# Swaps in a minibinder against an Acinetobacter Roadblock/LC7 protein

The target was a Roadblock/LC7 domain-containing protein from Acinetobacter.

Target sequence: MIGQFSRTAMVFIEKTLRECEQCIGFSGAALSSPDGLVLAMHGQISGDEAAACASSLFVESETALSYIGESEPRMMLLWTANKLLALHLLKNGSIFFVTSTEKNNFNAVLKFSLETSKKLDNALSIMG

Starting binder: MDIEEALAMVRELEKDEDYIPILVFYEDDPDSGRWYILQMRYDPDDGRFLDVIIYDPDGEATEVTIPAR

Backbone model:
């Protein structure tokens, strides 16, 4: 069941994820639901595990931040042993993330992922 | 504290293997100064985070225990 996005939106999402190959050190990119379901992916990602982790990060972070009076965050950075992950919460509640082996030039990765997240937000709000 | 100082702090916090430091942002411009570092302890048995230490841009820490519900 792919009832969250139209066919046209899915084609745009898949094209946008492929364009993430332009990110320095690109390893993988994905769009997941808030429930941790992979909606689309490209590259070297264990999509189910990454989507579940991304969903947990945003949900638990919102819970923790609410104790100090903050709302849900819009984007996150985390480093694993081998990769940098940049995660973005979209307006429709889905989570876009890109992973990169470029851990040192993280500003370039973040700039790319932020611009890409804005493309997705803008297009999906129009298509939706 | 600016974003470069925040990233340096994340690098130091990474050394504690019990926690995962995550840099979170609220603005499209990371230089806005509105960010937090969440040092999150993950429970692989439950697939969820158990507690979080929240560091604000001034470096002040708040500890939060996340309920299991």
């Amino acid at each position: 069941m792919i009832g969250q996005f139209s066919r046209t939106a899915m084609v745009f999402i898949e094209k946008t994820l492929r364009e993430c190959e332009q990110c320095i050190g690109f390893s993988g990119a994905a769009l997941s639901s808030p429930d941790g379901l992979v909606l689309a992916m490209h590259g070297q990602i264990s999509g189910d595990e990454a989507a579940a982790c991304a969903s947990s990060l945003f949900v638990e972070s919102e819970t923790a931040l609410s104790y100090i009076g903050e709302s849900e965050p819009r984007m996150m950075l985390l480093w694993t042993a081998n990769k940098l992950l940049a995660l973005h919460l979209l307006k429709n509640g889905s989570i876009f993330f890109v992973t990169s082996t470029e851990k040192n030039n993280f500003n370039a990765v973040l700039k790319f992922s932020l611009e890409t997240s804005k493309k997705l937000d803008n297009a999906l709000s129009i298509m939706g | 504290m600016d974003i470069e100082e925040a990233l340096a702090m994340v690098r130091e916090l990474e050394k504690d293997e019990d926690y995962i430091p995550i840099l979170v942002f609220y603005e499209d411009d990371p230089d806005s100064g509105r960010w937090y570092i969440l040092q999150m302890r993950y429970d692989p048995d439950d697939g969820r985070f158990l507690d979080v230490i929240i560091y604000d841009p001034d470096g002040e820490a708040t500890e939060v225990t996340i309920p299991a519900r």

All structures and binding effects here were predicted by computation, and none was measured in an experiment.

## 1. E27A and L38S

The binder's loop residue Glu27 grazed target Met75, while Leu38 in strand 2 rested on target Ser61 and Leu65. Given E27A and L38S, the mutant was expected to fall far short of the starting design in binding. It could not be placed reliably on the target. Losing leucine's nonpolar bulk against the target helix was a plausible cause, though the swaps were not separated.

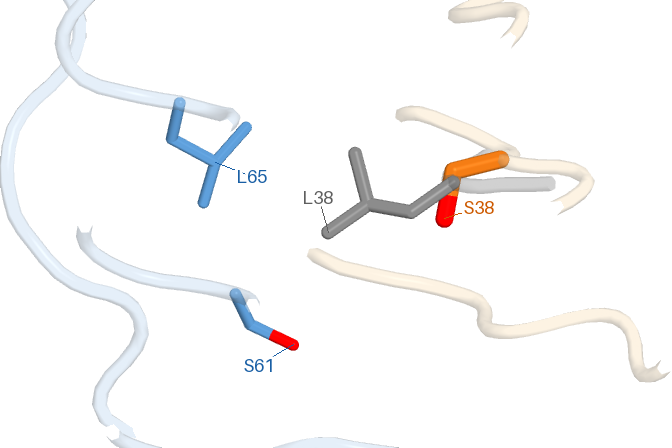
L38S beside target Ser61 and Leu65, with the old side chain in gray, the new one in orange and target residues in blue. Throughout, dashed lines are the polar contacts of just the one model drawn; the text follows the consensus of the predictions, so the two can differ.

## 2. E4R, Y26K and E27K

Binder Glu4, in helix 1, hydrogen-bonded to target Asn107. Loop residue Tyr26, next to Glu27, lay along target Glu70 through Pro73 and hydrogen-bonded to the Ser71 backbone. After E4R, Y26K and E27K, the binder was predicted to hold the target more loosely than the starting design did. Lys26 formed a salt bridge with target Glu70, but Arg4 had no lasting contact and binder Asp28 lost target Lys118. The new charge pair may not have repaid these losses.

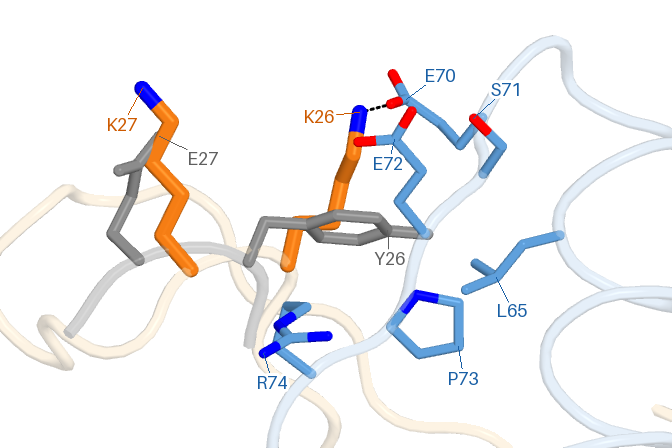
Y26K and E27K with target Leu65 and Glu70 through Arg74.

## 3. L7I and I54L

Binder Leu7, in helix 1, touched target Trp79 and Phe106, and Ile54, in strand 3, touched target Ala64, Leu65 and Ile68. The predictions suggested that L7I and I54L might leave the binder about as potent as the starting design, which was retained. Ile7 kept both aromatic partners, and Leu54 kept all but Ala64. Similar size and hydrophobicity probably explained the tolerance.

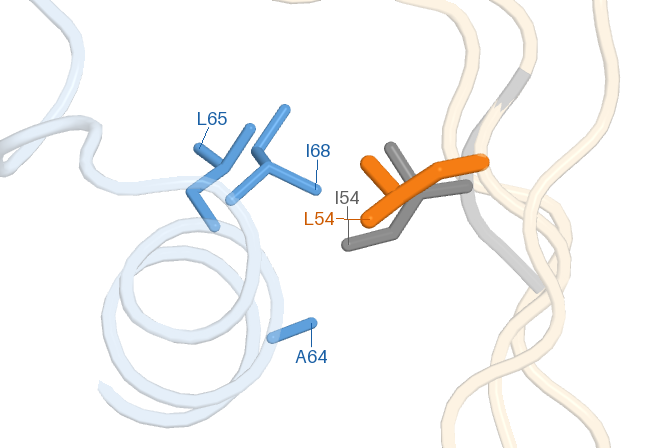
I54L with target Ala64, Leu65 and Ile68.

## 4. Y26H and I54L

Binder Tyr26 lined the target's Glu70 to Pro73 loop, and Ile54 faced the preceding helix. With Y26H and I54L swapped in, the mutant ended up a much weaker predicted binder than the starting design. His26 kept the hydrogen bond to target Ser71 but lost Glu72 and Pro73, and binder Asp28 slipped off target Leu114 and Lys118. Leu54 made the same contacts as in mutant 3, so the smaller, more polar histidine ring seemed the likelier problem.

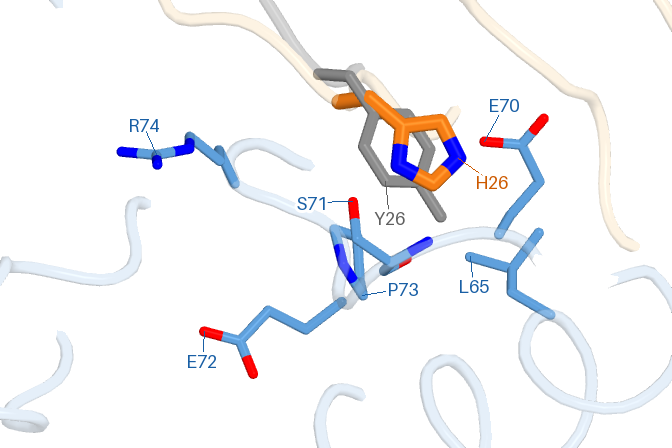
Y26H with target Leu65 and Glu70 through Arg74.

## 5. I22E and F25N

In binder strand 1, Ile22 contacted target Leu57 and Met76. Phe25 leaned on target Met75 and Leu77, and its backbone paired with Arg74 and Met75. Given I22E and F25N, the mutant was expected to bind less well than the starting design. Glu22 hydrogen-bonded to target Ser61 and touched Leu78, while Asn25 kept the backbone pairing but lost Leu77. Placing a carboxylate among nonpolar side chains may have been costly, though neither swap was tested alone.

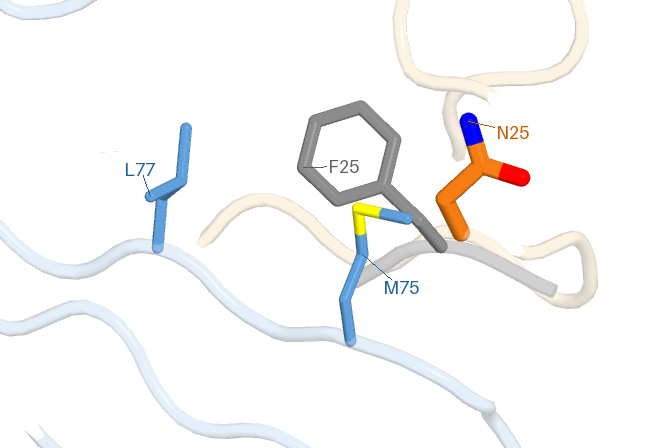
F25N with target Met75 and Leu77.

## 6. R11Y and P21V

Binder Arg11, in helix 1, brushed target Trp79 and Lys103, and Pro21, in strand 1, brushed target Leu78. After R11Y and P21V, the modelled binder held on about as tightly as the starting design, and neither swap was kept. Tyr11 settled against target Trp79, while Val21 made only glancing contacts. Both positions appeared peripheral.

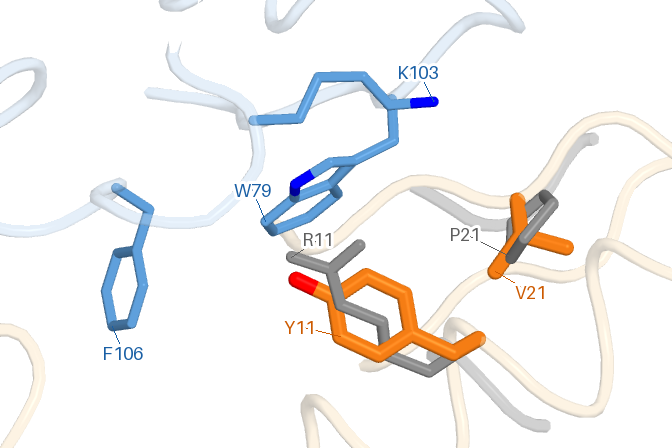
R11Y and P21V with target Trp79, Lys103 and Phe106.

## 7. F25E and I54V

Binder Phe25 covered target Met75 and Leu77, and Ile54 met target Ala64, Leu65 and Ile68. By prediction, F25E and I54V were likely to render the binder less potent than the starting design. Glu25 kept the backbone pairing but lost Leu77, and Val54 reached only Ile68. A charge beside target Met75 and thinner helix coverage could both have contributed, as could binder Asp28's lost salt bridge to target Lys118.

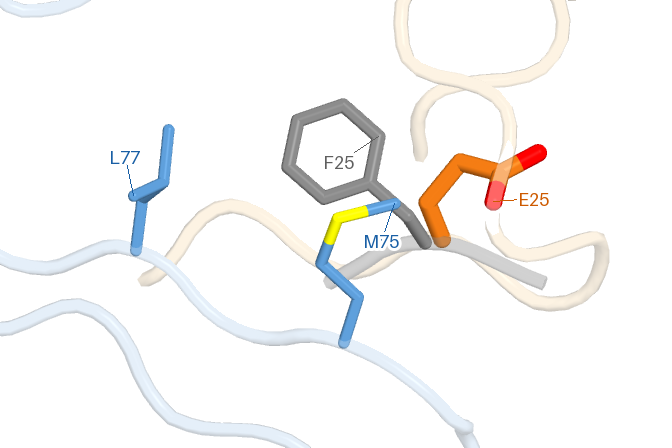
F25E with target Met75 and Leu77.

## 8. F25Y, E27S and I54R

Binder Phe25 and, faintly, Glu27 touched target Met75, while Ile54 sat on the nonpolar face of the target helix. Swapping in F25Y, E27S and I54R left a far weaker predicted binder than the starting design. No dependable bound arrangement emerged. A long, charged arginine would suit that face poorly, but the other swaps could not be cleared.

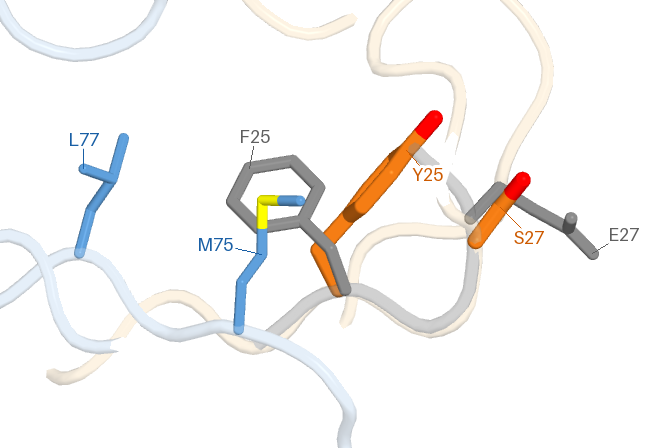
F25Y and E27S with target Met75 and Leu77.

## 9. R11D and Y26R

Binder Arg11 skimmed target Trp79 and Lys103, and Tyr26 spanned target Glu70 through Pro73. Given R11D and Y26R, the mutant was expected to fall short of the starting design. Asp11 made no persistent contact. Arg26 formed a salt bridge with target Glu70 and a hydrogen bond to Ser71, but binder Ile22 and Val24 lost target Leu57 and Met76, respectively. As with lysine, pairing with Glu70 apparently did not outweigh the accompanying losses.

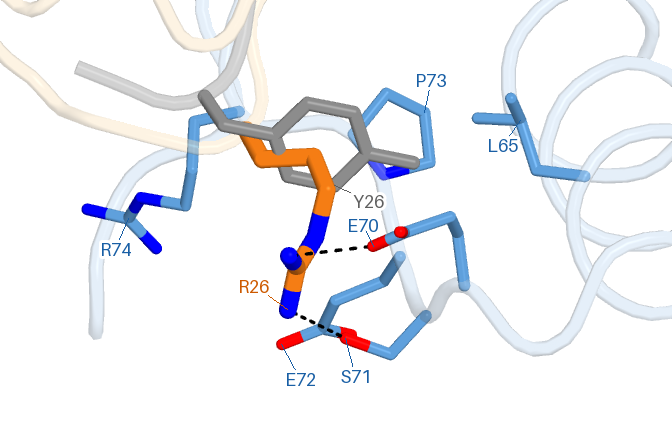
Y26R with target Leu65 and Glu70 through Arg74.

## 10. R11E, Y26L and R69Q

Binder Arg11 lay at the edge of target Trp79, Tyr26 followed the target's Glu70 loop, and the terminal Arg69 had no regular partner. After R11E, Y26L and R69Q, the binder was predicted to grip more tightly than the starting design, and this became the best design so far. Leu26 touched only target Glu70, Glu11 and Gln69 made no lasting contacts, and binder Asp28 rested against target Arg74 instead of Leu114 and Lys118. These contacts did not explain the gain, and no single swap could be credited.

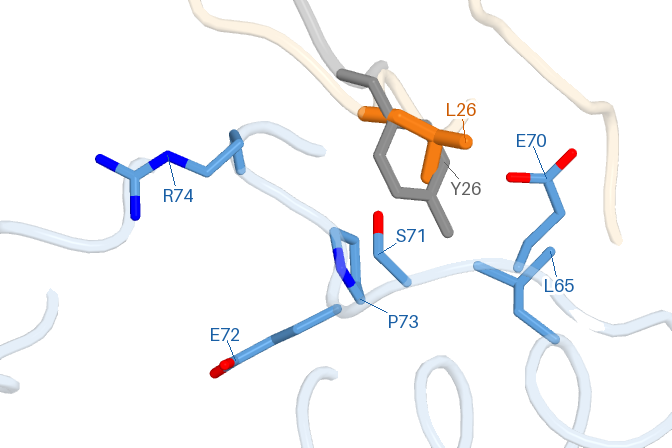
Y26L with target Leu65 and Glu70 through Arg74.

## 11. V24Y and I54W

Binder Val24, in strand 1, fitted against target Pro73 and Met76, and Ile54 now touched target Ala64 and Ile68. The predictions indicated that V24Y and I54W might render the binder far less potent than the best design so far. The complex could not be modelled with confidence. One or both aromatic rings may have been too large for sites that had held compact branched side chains.

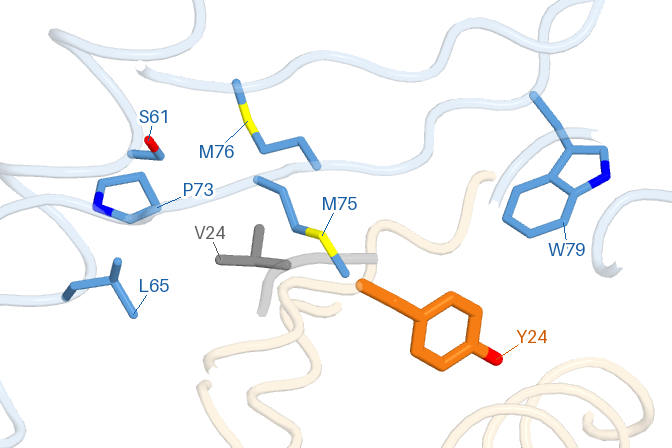
V24Y with target residues including Leu65, Pro73 and Met76.

## 12. D28E, F49M and I54V

The binder's loop residue Asp28 formed a salt bridge with target Arg74. In strand 3, Phe49 touched target Glu60, and Ile54 touched target Ala64 and Ile68. With D28E, F49M and I54V swapped in, predicted binding ended up about level with the best design so far, which stood. Glu28 lost the bridge and approached the like-charged target Asp121, Met49 kept Glu60, and Val54 scarcely reached Ile68. Gains elsewhere, including binder Leu26 on target Pro73, may have compensated.

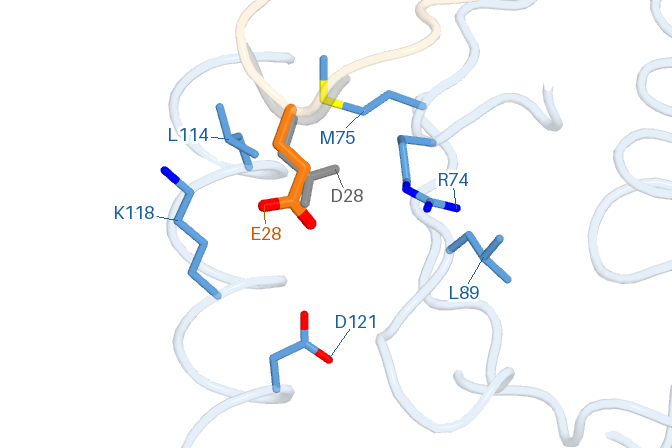
D28E with target residues including Arg74, Lys118 and Asp121.

## 13. L26Y, P30M and P67V

In the binder's loop, Leu26 touched target Glu70, and Pro30 touched target Met75 and Leu110. Pro67, in strand 4, grazed target Tyr67. Given L26Y, P30M and P67V, the mutant was expected to trail the best design so far in binding. Tyr26 recovered its original contacts, but Met30 lost Met75 and Val67 had no stable partner. Removing two prolines may have loosened the backbone, or leucine may simply have suited position 26 better.

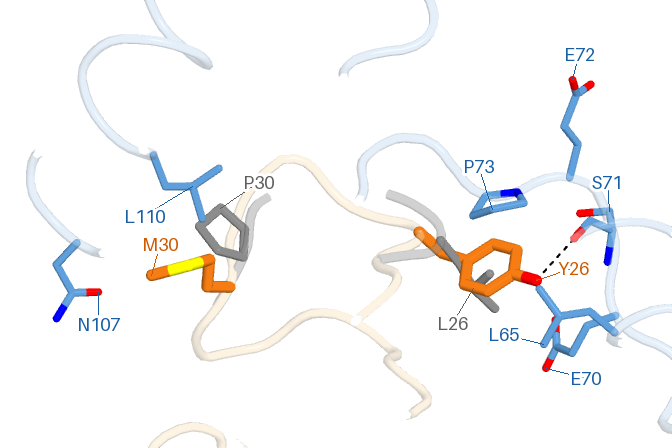
L26Y and P30M with target residues including Glu70, Pro73 and Leu110.

## 14. L7G and F25N

Binder Leu7 lay against target Trp79 and Phe106, and Phe25 against target Met75, Leu77 and Leu110. After L7G and F25N, the modelled binder held on more tightly than the best design so far, and both swaps were carried forward. Gly7 hardly reached Phe106, while Asn25 kept Met75 and the backbone pairing. Binder Leu26, Pro30 and Trp35 gained target Pro73, Leu114 and Met75, respectively, so the loops may have settled closer. F25N had also appeared in the less favored mutant 5, suggesting that the accompanying changes mattered.

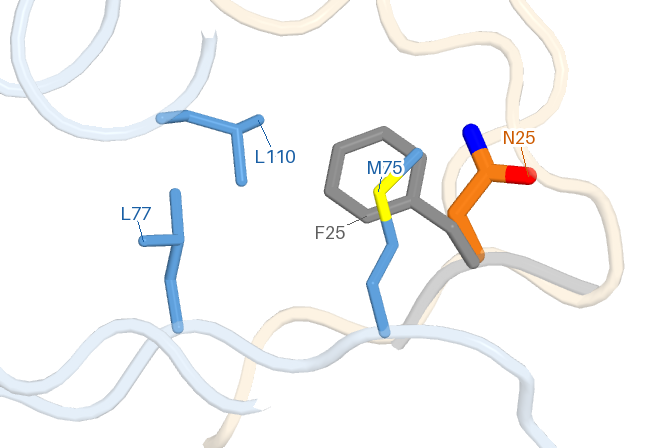
F25N with target Met75, Leu77 and Leu110.

## 15. D28G and Y36A

Binder Asp28 paired with target Arg74, while Tyr36, in strand 2, touched target Leu65 and hydrogen-bonded to Glu70. D28G and Y36A were predicted to render the binder far less potent than the best design so far. Gly28 only brushed target Met75, Ala36 lost touch with the target, and binder Asn25 lost its backbone bond to Arg74. Stripping both side chains probably removed support around the paired strand.

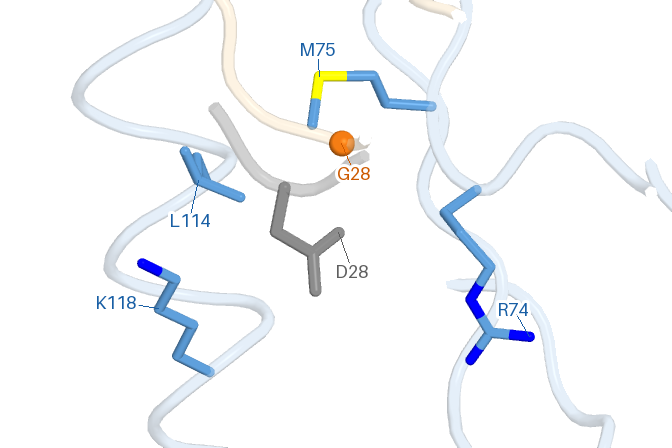
D28G with target Arg74, Met75, Leu114 and Lys118.

## 16. I3Y, D28E and Y36K

Binder Ile3, in helix 1, contacted target Phe106 and Asn107, Asp28 held target Arg74, and Tyr36 spanned target Leu65 and Glu70. Swapping in I3Y, D28E and Y36K gave a much weaker computed binder than the best design so far. Its position on the target was uncertain. D28E had been tolerated in mutant 12, so suspicion fell more on losing Tyr36 or crowding position 3.

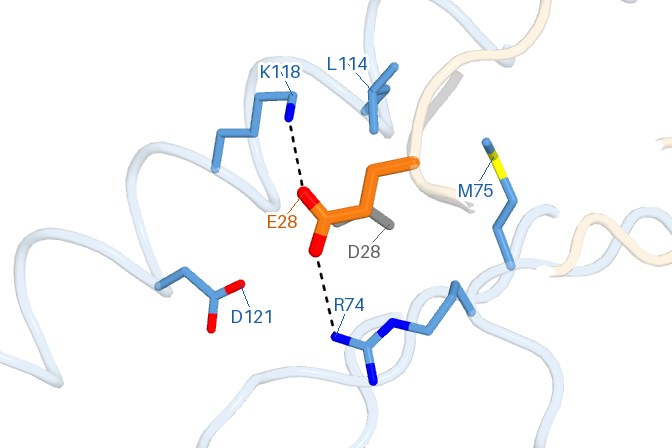
D28E with target Arg74, Met75, Leu114, Lys118 and Asp121.

## 17. G7M and Y42R

Binder Gly7 lay just within reach of target Phe106, and Tyr42, in strand 2, had no consistent target contact. Given G7M and Y42R, the mutant was expected to far surpass the best design so far in binding, and both swaps were kept. Met7 nestled against target Trp79 and Phe106, while Arg42 stayed off the interface. Binder Met40, Leu50 and Val64 also gained contacts along the target helix. Flexible, nonpolar methionine plausibly fitted the aromatic pair well, although an indirect contribution from Arg42 remained possible.

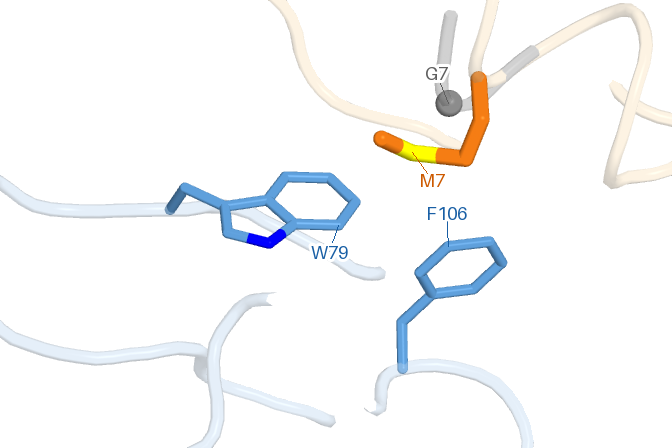
G7M with target Trp79 and Phe106.

## 18. D28W, Y36I and I66H

Binder Asp28 contacted target Arg74 and Leu114, and Tyr36 contacted target Leu65 and Glu70. Ile66, in strand 4, lay across target Glu60, Thr63, Ala64 and Tyr67. After D28W, Y36I and I66H, the binder was predicted to hold on far more loosely than the best design so far. Trp28 touched target Arg74, Lys118 and Asp121 without a salt bridge, Ile36 kept only Leu65, and His66 merely skimmed Thr63 and Tyr67. Lost polar pairing and poorer helix coverage probably added up.

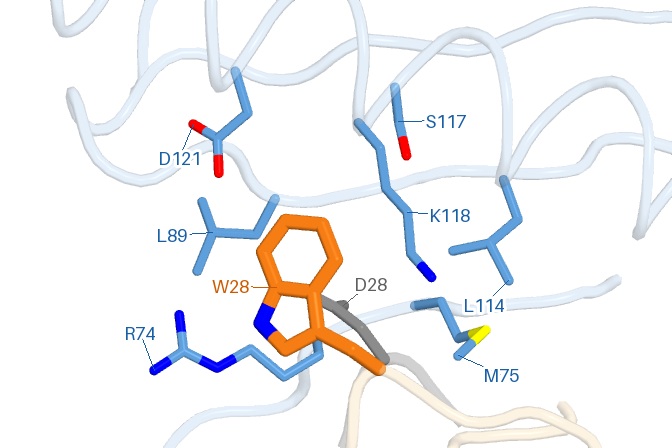
D28W with target residues including Arg74, Lys118 and Asp121.

## The best design and what the target favored

Mutant 17 was the overall best, predicted to bind far better than the start, from which it differed by L7M, R11E, F25N, Y26L, Y42R and R69Q.

Final binder: MDIEEAMAMVEELEKDEDYIPILVNLEDDPDSGRWYILQMRRDPDDGRFLDVIIYDPDGEATEVTIPAQ

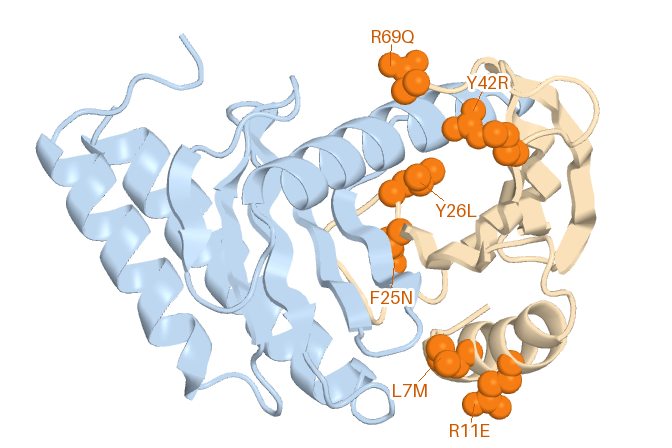
The final complex, with the target in pale blue, the binder in pale orange and side chains that differ from the start as orange spheres.

The predictions favored a binder strand pairing its backbone, at positions 23 and 25, with target Arg74, Met75 and Leu77. Positions 22 to 24 carried aliphatic side chains, and asparagine could serve at 25. Methionine at binder position 7 met target Trp79 and Phe106 in the best design, although glycine had been tolerated there. In the binder's loop, the favored combination was Leu26, an acidic residue at 28 near target Arg74, and Pro30.

Against the target helix, the predictions favored moderately sized nonpolar side chains at binder positions 38, 54 and 66, with Tyr36 offering a ring to target Leu65 and a hydrogen bond to Glu70.

They disfavored mutants with acids at binder positions 22 or 25, lysine, arginine or histidine at 26, very bulky residues at 24 or 54, polar replacements at 38 or 66, or any tested replacement of Tyr36. Every mutant combined swaps, so these preferences remained inferences about individual positions.